# Designing a Minibinder for an FMN Reductase

How can a small helical protein hold a surface that mixes exposed carboxylates, nonpolar side chains and loop backbone? Covering nonpolar groups is generally favorable, but polar groups that lose their water need new partners. This was the problem posed by a site on an FMN reductase from Paracoccaceae.

Target sequence: MNILAISGSLREASTNTALLRALADAAPEGMEITLCEKIGQLPIFSPDLEDPLRPPIVAEFAAQIAAAEGLIIACPEYVHALPGGFKNAIDWLVSGSEIIAKPIFLAQATSRGKDVLADLQRVLGTVSERFYPAPMLCVPLLSKTPEDIAKHVQDPQIRAEIDLFLDAVCRAVMAQEVD

Starting binder, 73 residues: GIRELRRQIEEVRQMVRDNNADARNYRRDYEENREDFTEEEFEARRAMYMWTFQQYVDQLGVLFAALRAALAS

Modelled complex:
């Protein structure tokens, strides 16, 4: 089972990206989680740049989504909203079918992202029939270094939350394959 | 029902693809025949294609909300 974990962060050193890395490392046998950290490199969407001359990096992004059986999105809150780069990535996906039926799950590195969560639900609701706002993983990681995050996710309670979340993802993906 | 909603979603997505193709053909025409256009003409038409794209996104939002409600019942 192949899961694509998309970081909505435009920064290389991001707690959301570190959380997704921890999920990939904790993936159970039979699940492979691949990170996509490149949404900040996508060109600004314009209708006149769409097919058949879609920029190669956009085509690669869409192909990663098409190949995945499910998506995990971790997105920081910038100025009370989605990062502009993440919204732009969704604009590129409107015309295609890659994301429509793809199961989408959320992970957050903070308990304080109410505005970004509302934006995610609204924006993903314009492109997806399979968005799961619950269960959502929330692991508060604010102000932690990468080393501190790696240690923090080894805590038995945090690890149990990660395992439960990934099990729910696996079950939802498996249920779709039967349908 | 669900099948009809998915069909309507596909129809609107086809309208998105058609709009984007028209926008691209217009951009190509402009680039190949610069002397036949003003910059103002070009930007106004590009803005129209973006506005039309946004209208289709609004329609998709309504249709996906209806589809999710139907799937939950």

All structures and outcomes here were computed, so binding was predicted from a model's assessment of the interface and never measured.

The binder's first helix ran along the target's S95–G96 loop and the acidic stretch around D48. Its second helix met the target's F45, V94, I100 and T126–E129. Each variant was built on the incumbent, the best design so far, and compared with it.

## F42Y

F42Y left predicted binding essentially unchanged. Binder F42, in the second helix, had no consistent target contact, and tyrosine only grazed target D48. The added hydroxyl apparently found little to do at this edge, and F42 stayed.

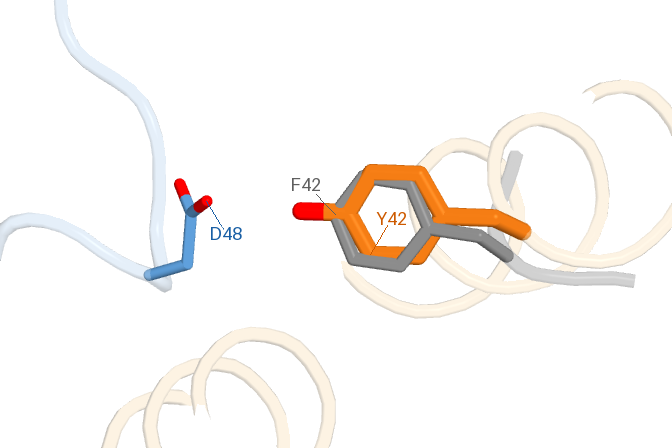
F42Y beside target D48, with the old side chain gray, the new one orange and target residues blue. Throughout, dashed lines are the polar contacts of just the one model drawn; the text follows the consensus of the predictions, so the two can differ.

## Y49E + F64W

With Y49E + F64W, the modelled interface deteriorated. In the second helix, binder position 49 brushed target P47 before and after. Tryptophan at 64 gained target G125 and a hydrogen bond to the T126 backbone, but lost V127 and S128. The larger ring may have fitted poorly, or the glutamate may have disliked the acidic surroundings. Neither was kept.

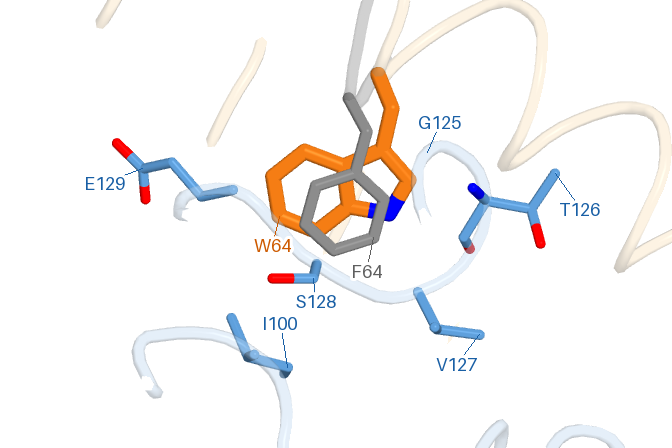
F64W with target I100 and G125–E129.

## F64M

F64M made predicted binding stronger. Methionine retained phenylalanine's contacts with target I100, T126, S128 and E129 but gave up V127, while binder R13 stopped packing against target G96 and I100. These losses did not explain the gain, though a flexible chain may follow this surface better than a rigid ring. The variant became the incumbent.

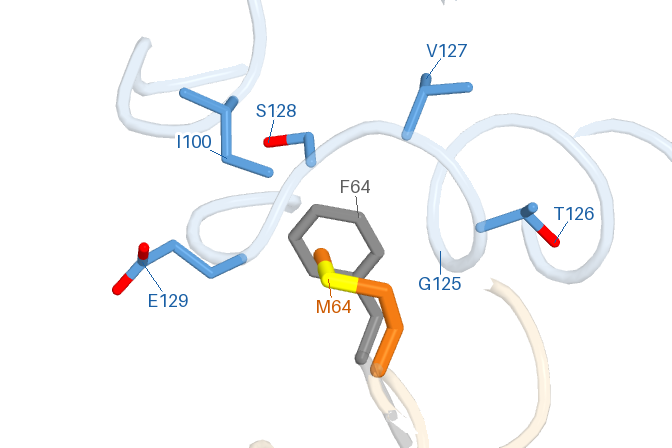
F64M with target I100 and G125–E129.

## R13T + F42H

R13T + F42H was far inferior by the score, and the model could no longer place the binder reliably. Binder R13, in the first helix, had hydrogen-bonded to the target's G96 backbone, whereas F42 had only skimmed target D48. Losing arginine's reach was the likelier cause, although the pair could not establish that. Both were discarded.

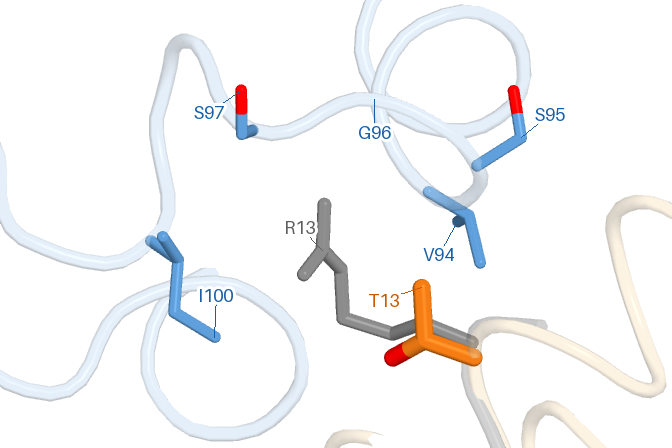
R13T, laid onto the earlier design's pose, with target V94–S97 and I100.

## M50V

Predicted binding was weaker with M50V. From the second helix, binder M50 had lain against target F45 and P47, but valine reached only P47. Binder F53 picked up P47, while binder V57 lost its packing on target V94. The short, branched side chain probably could not span this nonpolar patch, and methionine remained.

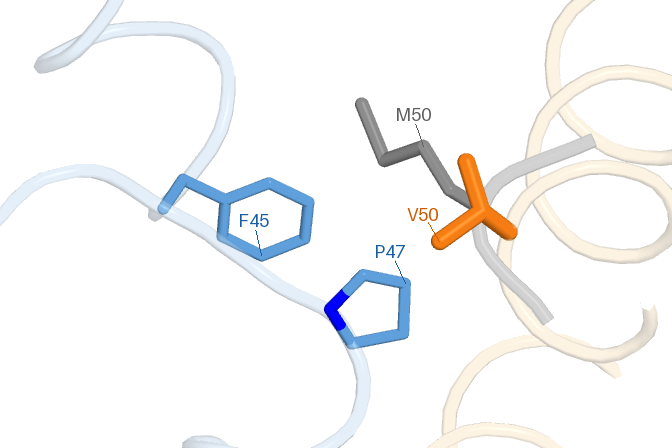
M50V with target F45 and P47.

## R24Y + F53Y

The modelled interface improved with R24Y + F53Y. In the first helix, binder Y24 still rested on target D51 but lacked arginine's hydrogen bond to its backbone. In the second, Y53 kept target F45 and V94, added P47, and hydrogen-bonded to both the side chain and backbone of D91.

Tyrosine plausibly suited this spot by covering nonpolar surface while offering a hydroxyl to a carboxylate. Both substitutions entered the incumbent, with their shares of the gain unresolved.

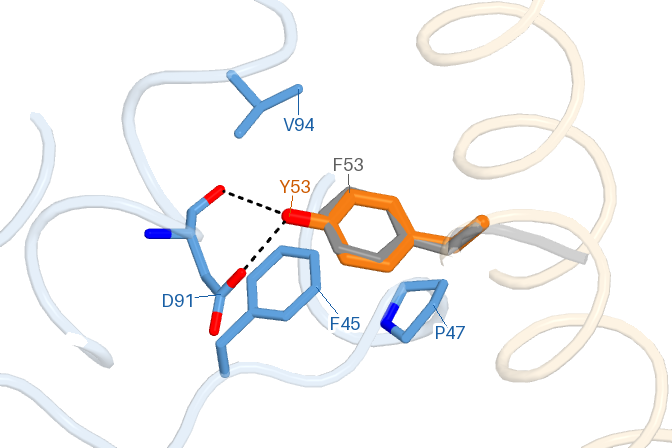
F53Y with target F45, P47, D91 and V94.

## A23G + Y53R

A23G + Y53R made predicted binding much weaker and left the binding geometry uncertain. Glycine removed the binder methyl group that had touched target P47 and D48, and may have loosened the first helix. Arginine at 53 could in principle pair with target D91, but would be a poor replacement for a ring against F45 and V94. The incumbent stood.

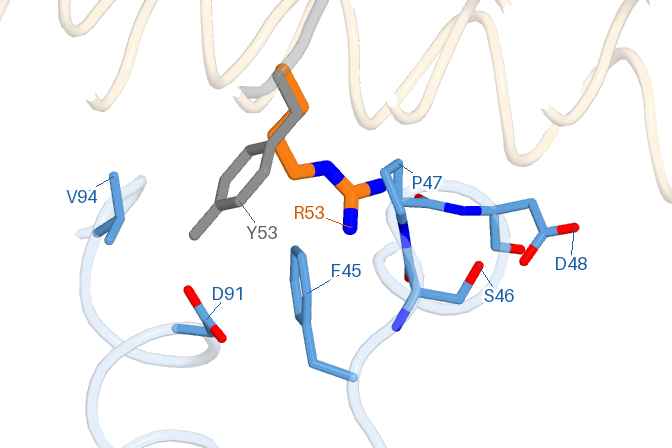
Y53R, laid onto the earlier design's pose, with target F45–D48, D91 and V94.

## V57Y + L71K

V57Y + L71K was superior by the score. Both positions lay in the second helix. Binder V57 had hardly reached target V94 and T126, whereas tyrosine packed against both and against K87. Binder L71 had grazed target D179, whereas lysine formed a salt bridge with E177.

Binder Y49 also settled onto target P47, while Y53 lost P47 and its bond to the D91 backbone. Fuller packing, charge pairing or both could have explained the gain, and the pair was carried forward.

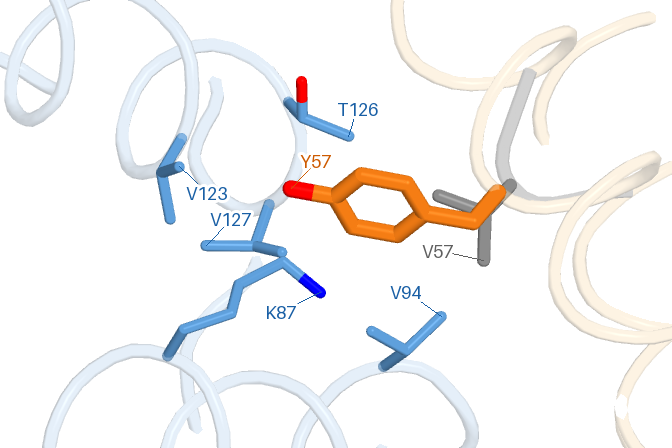
V57Y with target K87, V94, V123, T126 and V127.

## Y53T + Y57F

The modelled interface deteriorated sharply with Y53T + Y57F. Binder T53 kept only target F45, losing V94 and the hydrogen bond to D91. Binder F57 met target F45, D91 and V94 in place of tyrosine's K87 and T126 contacts. It seemed to shift toward the vacated space, with no hydroxyl to offer D91. Both tyrosines were retained.

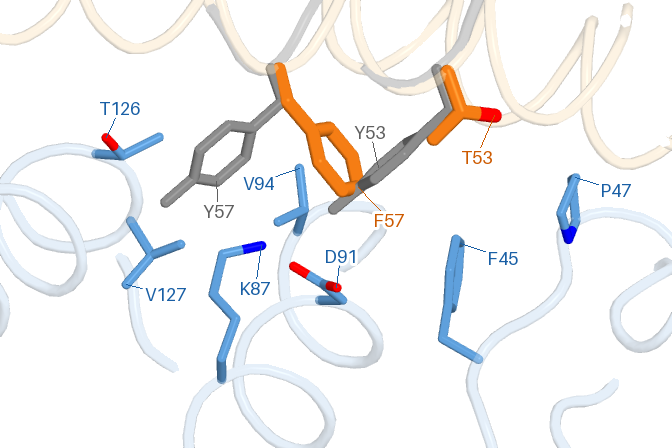
Y53T and Y57F with target F45, P47, K87, D91, V94, T126 and V127.

## A21V + Y57R

A21V + Y57R proved far inferior by the score, yielding no dependable pose. Binder A21, in the first helix, had only brushed target D51. Arginine at 57 replaced a well-packed ring with a positive charge near target K87 and V94, a plausible mismatch, although valine at 21 may also have hurt. Neither was adopted.

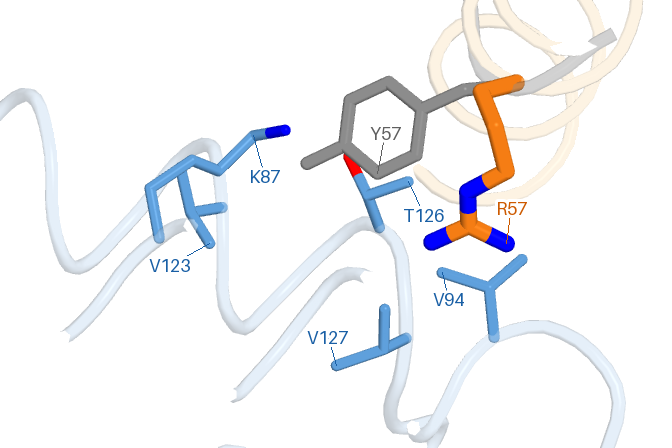
Y57R, laid onto the earlier design's pose, with target K87, V94, V123, T126 and V127.

## L60W

L60W weakened predicted binding. Binder L60, in the second helix, had lightly touched target V94 and T126. Tryptophan packed against these, I100 and V127, and hydrogen-bonded to the T126 backbone. However, binder M64 lost target I100 and S128, and binder R17 lost its bond to the target's S95 backbone. The bulky ring apparently gained contacts at other residues' expense, so leucine stayed.

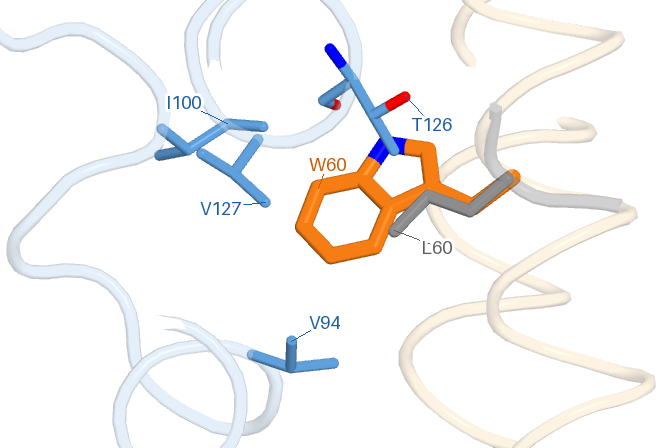
L60W with target V94, I100, T126 and V127.

## Y24R

Y24R, a reversion, scored about level with the incumbent. Binder R24 kept tyrosine's contacts with target D51 and P52, added L53 and restored the bond to the D51 backbone, while binder M64 lost target I100. This tolerance suggested that F53Y had supplied the earlier paired gain. Y24 remained.

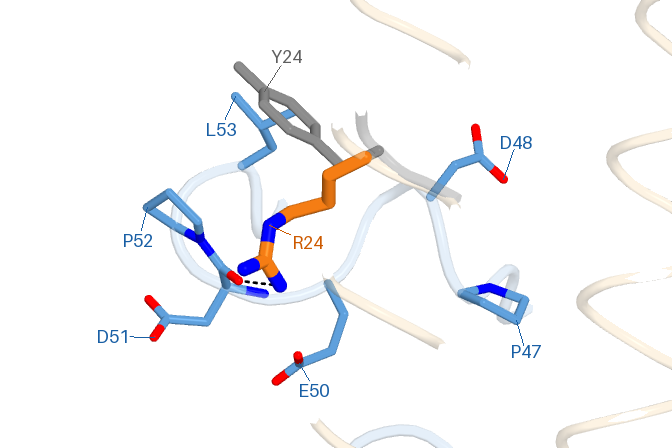
Y24R with target P47, D48 and E50–L53.

## R13S

With R13S, predicted binding was much weaker and the model found no convincing placement. Serine was presumably too short to replace binder R13's hydrogen bond to the target's G96 backbone. This single substitution isolated arginine's importance and suggested that R13T alone could have explained the earlier collapse. R13 was kept.

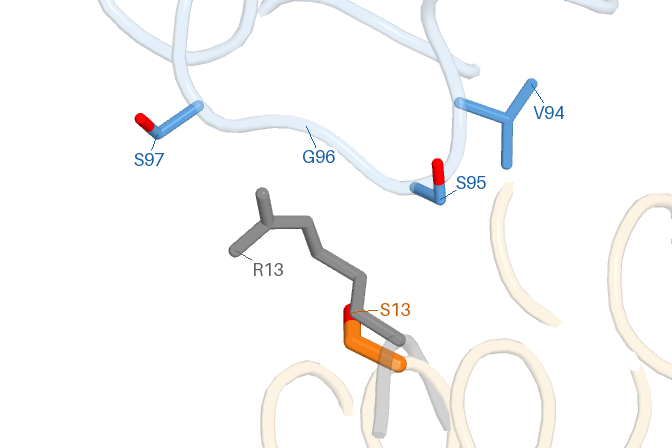
R13S, laid onto the earlier design's pose, with target V94–S97.

## Y53F + Y57V

Restoring the starting residues through Y53F + Y57V gave an inferior score. Binder F53 held target F45 and V94 but lost D91. Binder V57 lost target K87 and scarcely reached V94 and T126. Binder K71 gained a bond to the target's E129 backbone, evidently without compensating. The result supported the tyrosines as a pair, and both stayed.

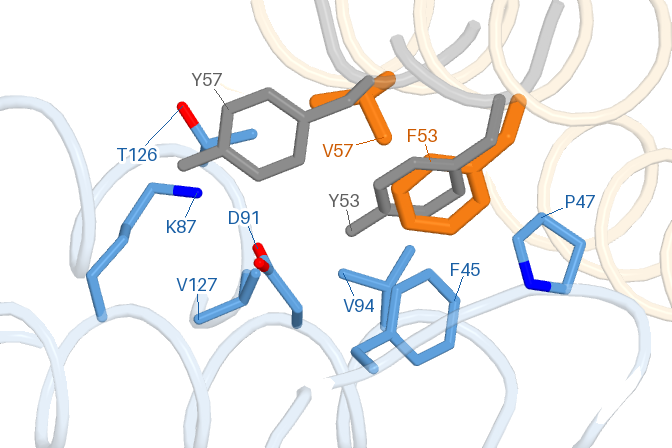
Y53F and Y57V with target F45, P47, K87, D91, V94, T126 and V127.

## L60F + M64H

The modelled interface worsened with L60F + M64H. Binder F60 packed against target V94. Binder H64 hydrogen-bonded to the target's T126 backbone and touched V127, but surrendered methionine's I100, S128 and E129 contacts. Crowding at 60 or poorer nonpolar coverage at 64 could have been responsible. The incumbent was unchanged.

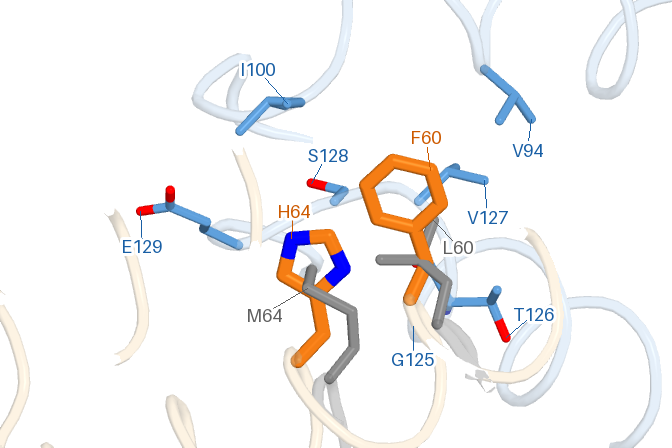
L60F and M64H with target V94, I100 and G125–E129.

## The resulting design

The best design carried R24Y + F53Y + V57Y + F64M + L71K. Its predicted binding was far stronger than the starting binder's, and its interface was modelled with confidence.

Final binder: GIRELRRQIEEVRQMVRDNNADAYNYRRDYEENREDFTEEEFEARRAMYMWTYQQYYDQLGVLMAALRAAKAS

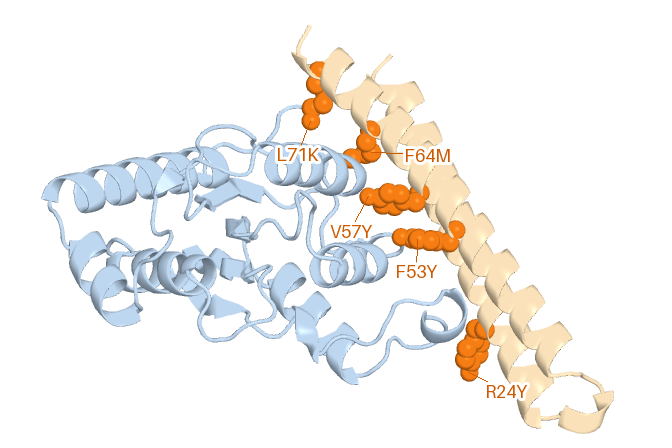
The final complex, with the target pale blue, the binder pale orange and side chains that differ from the start as orange spheres.

## What this target wants

The predictions favored a long hydrogen-bond donor, arginine, at binder position 13 to reach the target's G96 backbone. On the second helix they favored methionine at 50 across target F45 and P47, tyrosine at 53 bonding to D91, tyrosine at 57 against K87, V94 and T126, and flexible methionine at 64 beside I100.

Around this core, binder R6, R27, R46 and K71 paired with target carboxylates, although their individual contributions were not isolated. Binder position 24 accepted arginine or tyrosine, and 42 accepted phenylalanine or tyrosine.

The predictions disfavored shortening binder residues 13 or 50 and placing tryptophan at 60. Paired substitutions also argued, less conclusively, against arginine at 53 or 57, threonine at 53, phenylalanine at 60, and tryptophan or histidine at 64. Added contacts did not ensure stronger predicted binding, particularly when established ones were lost.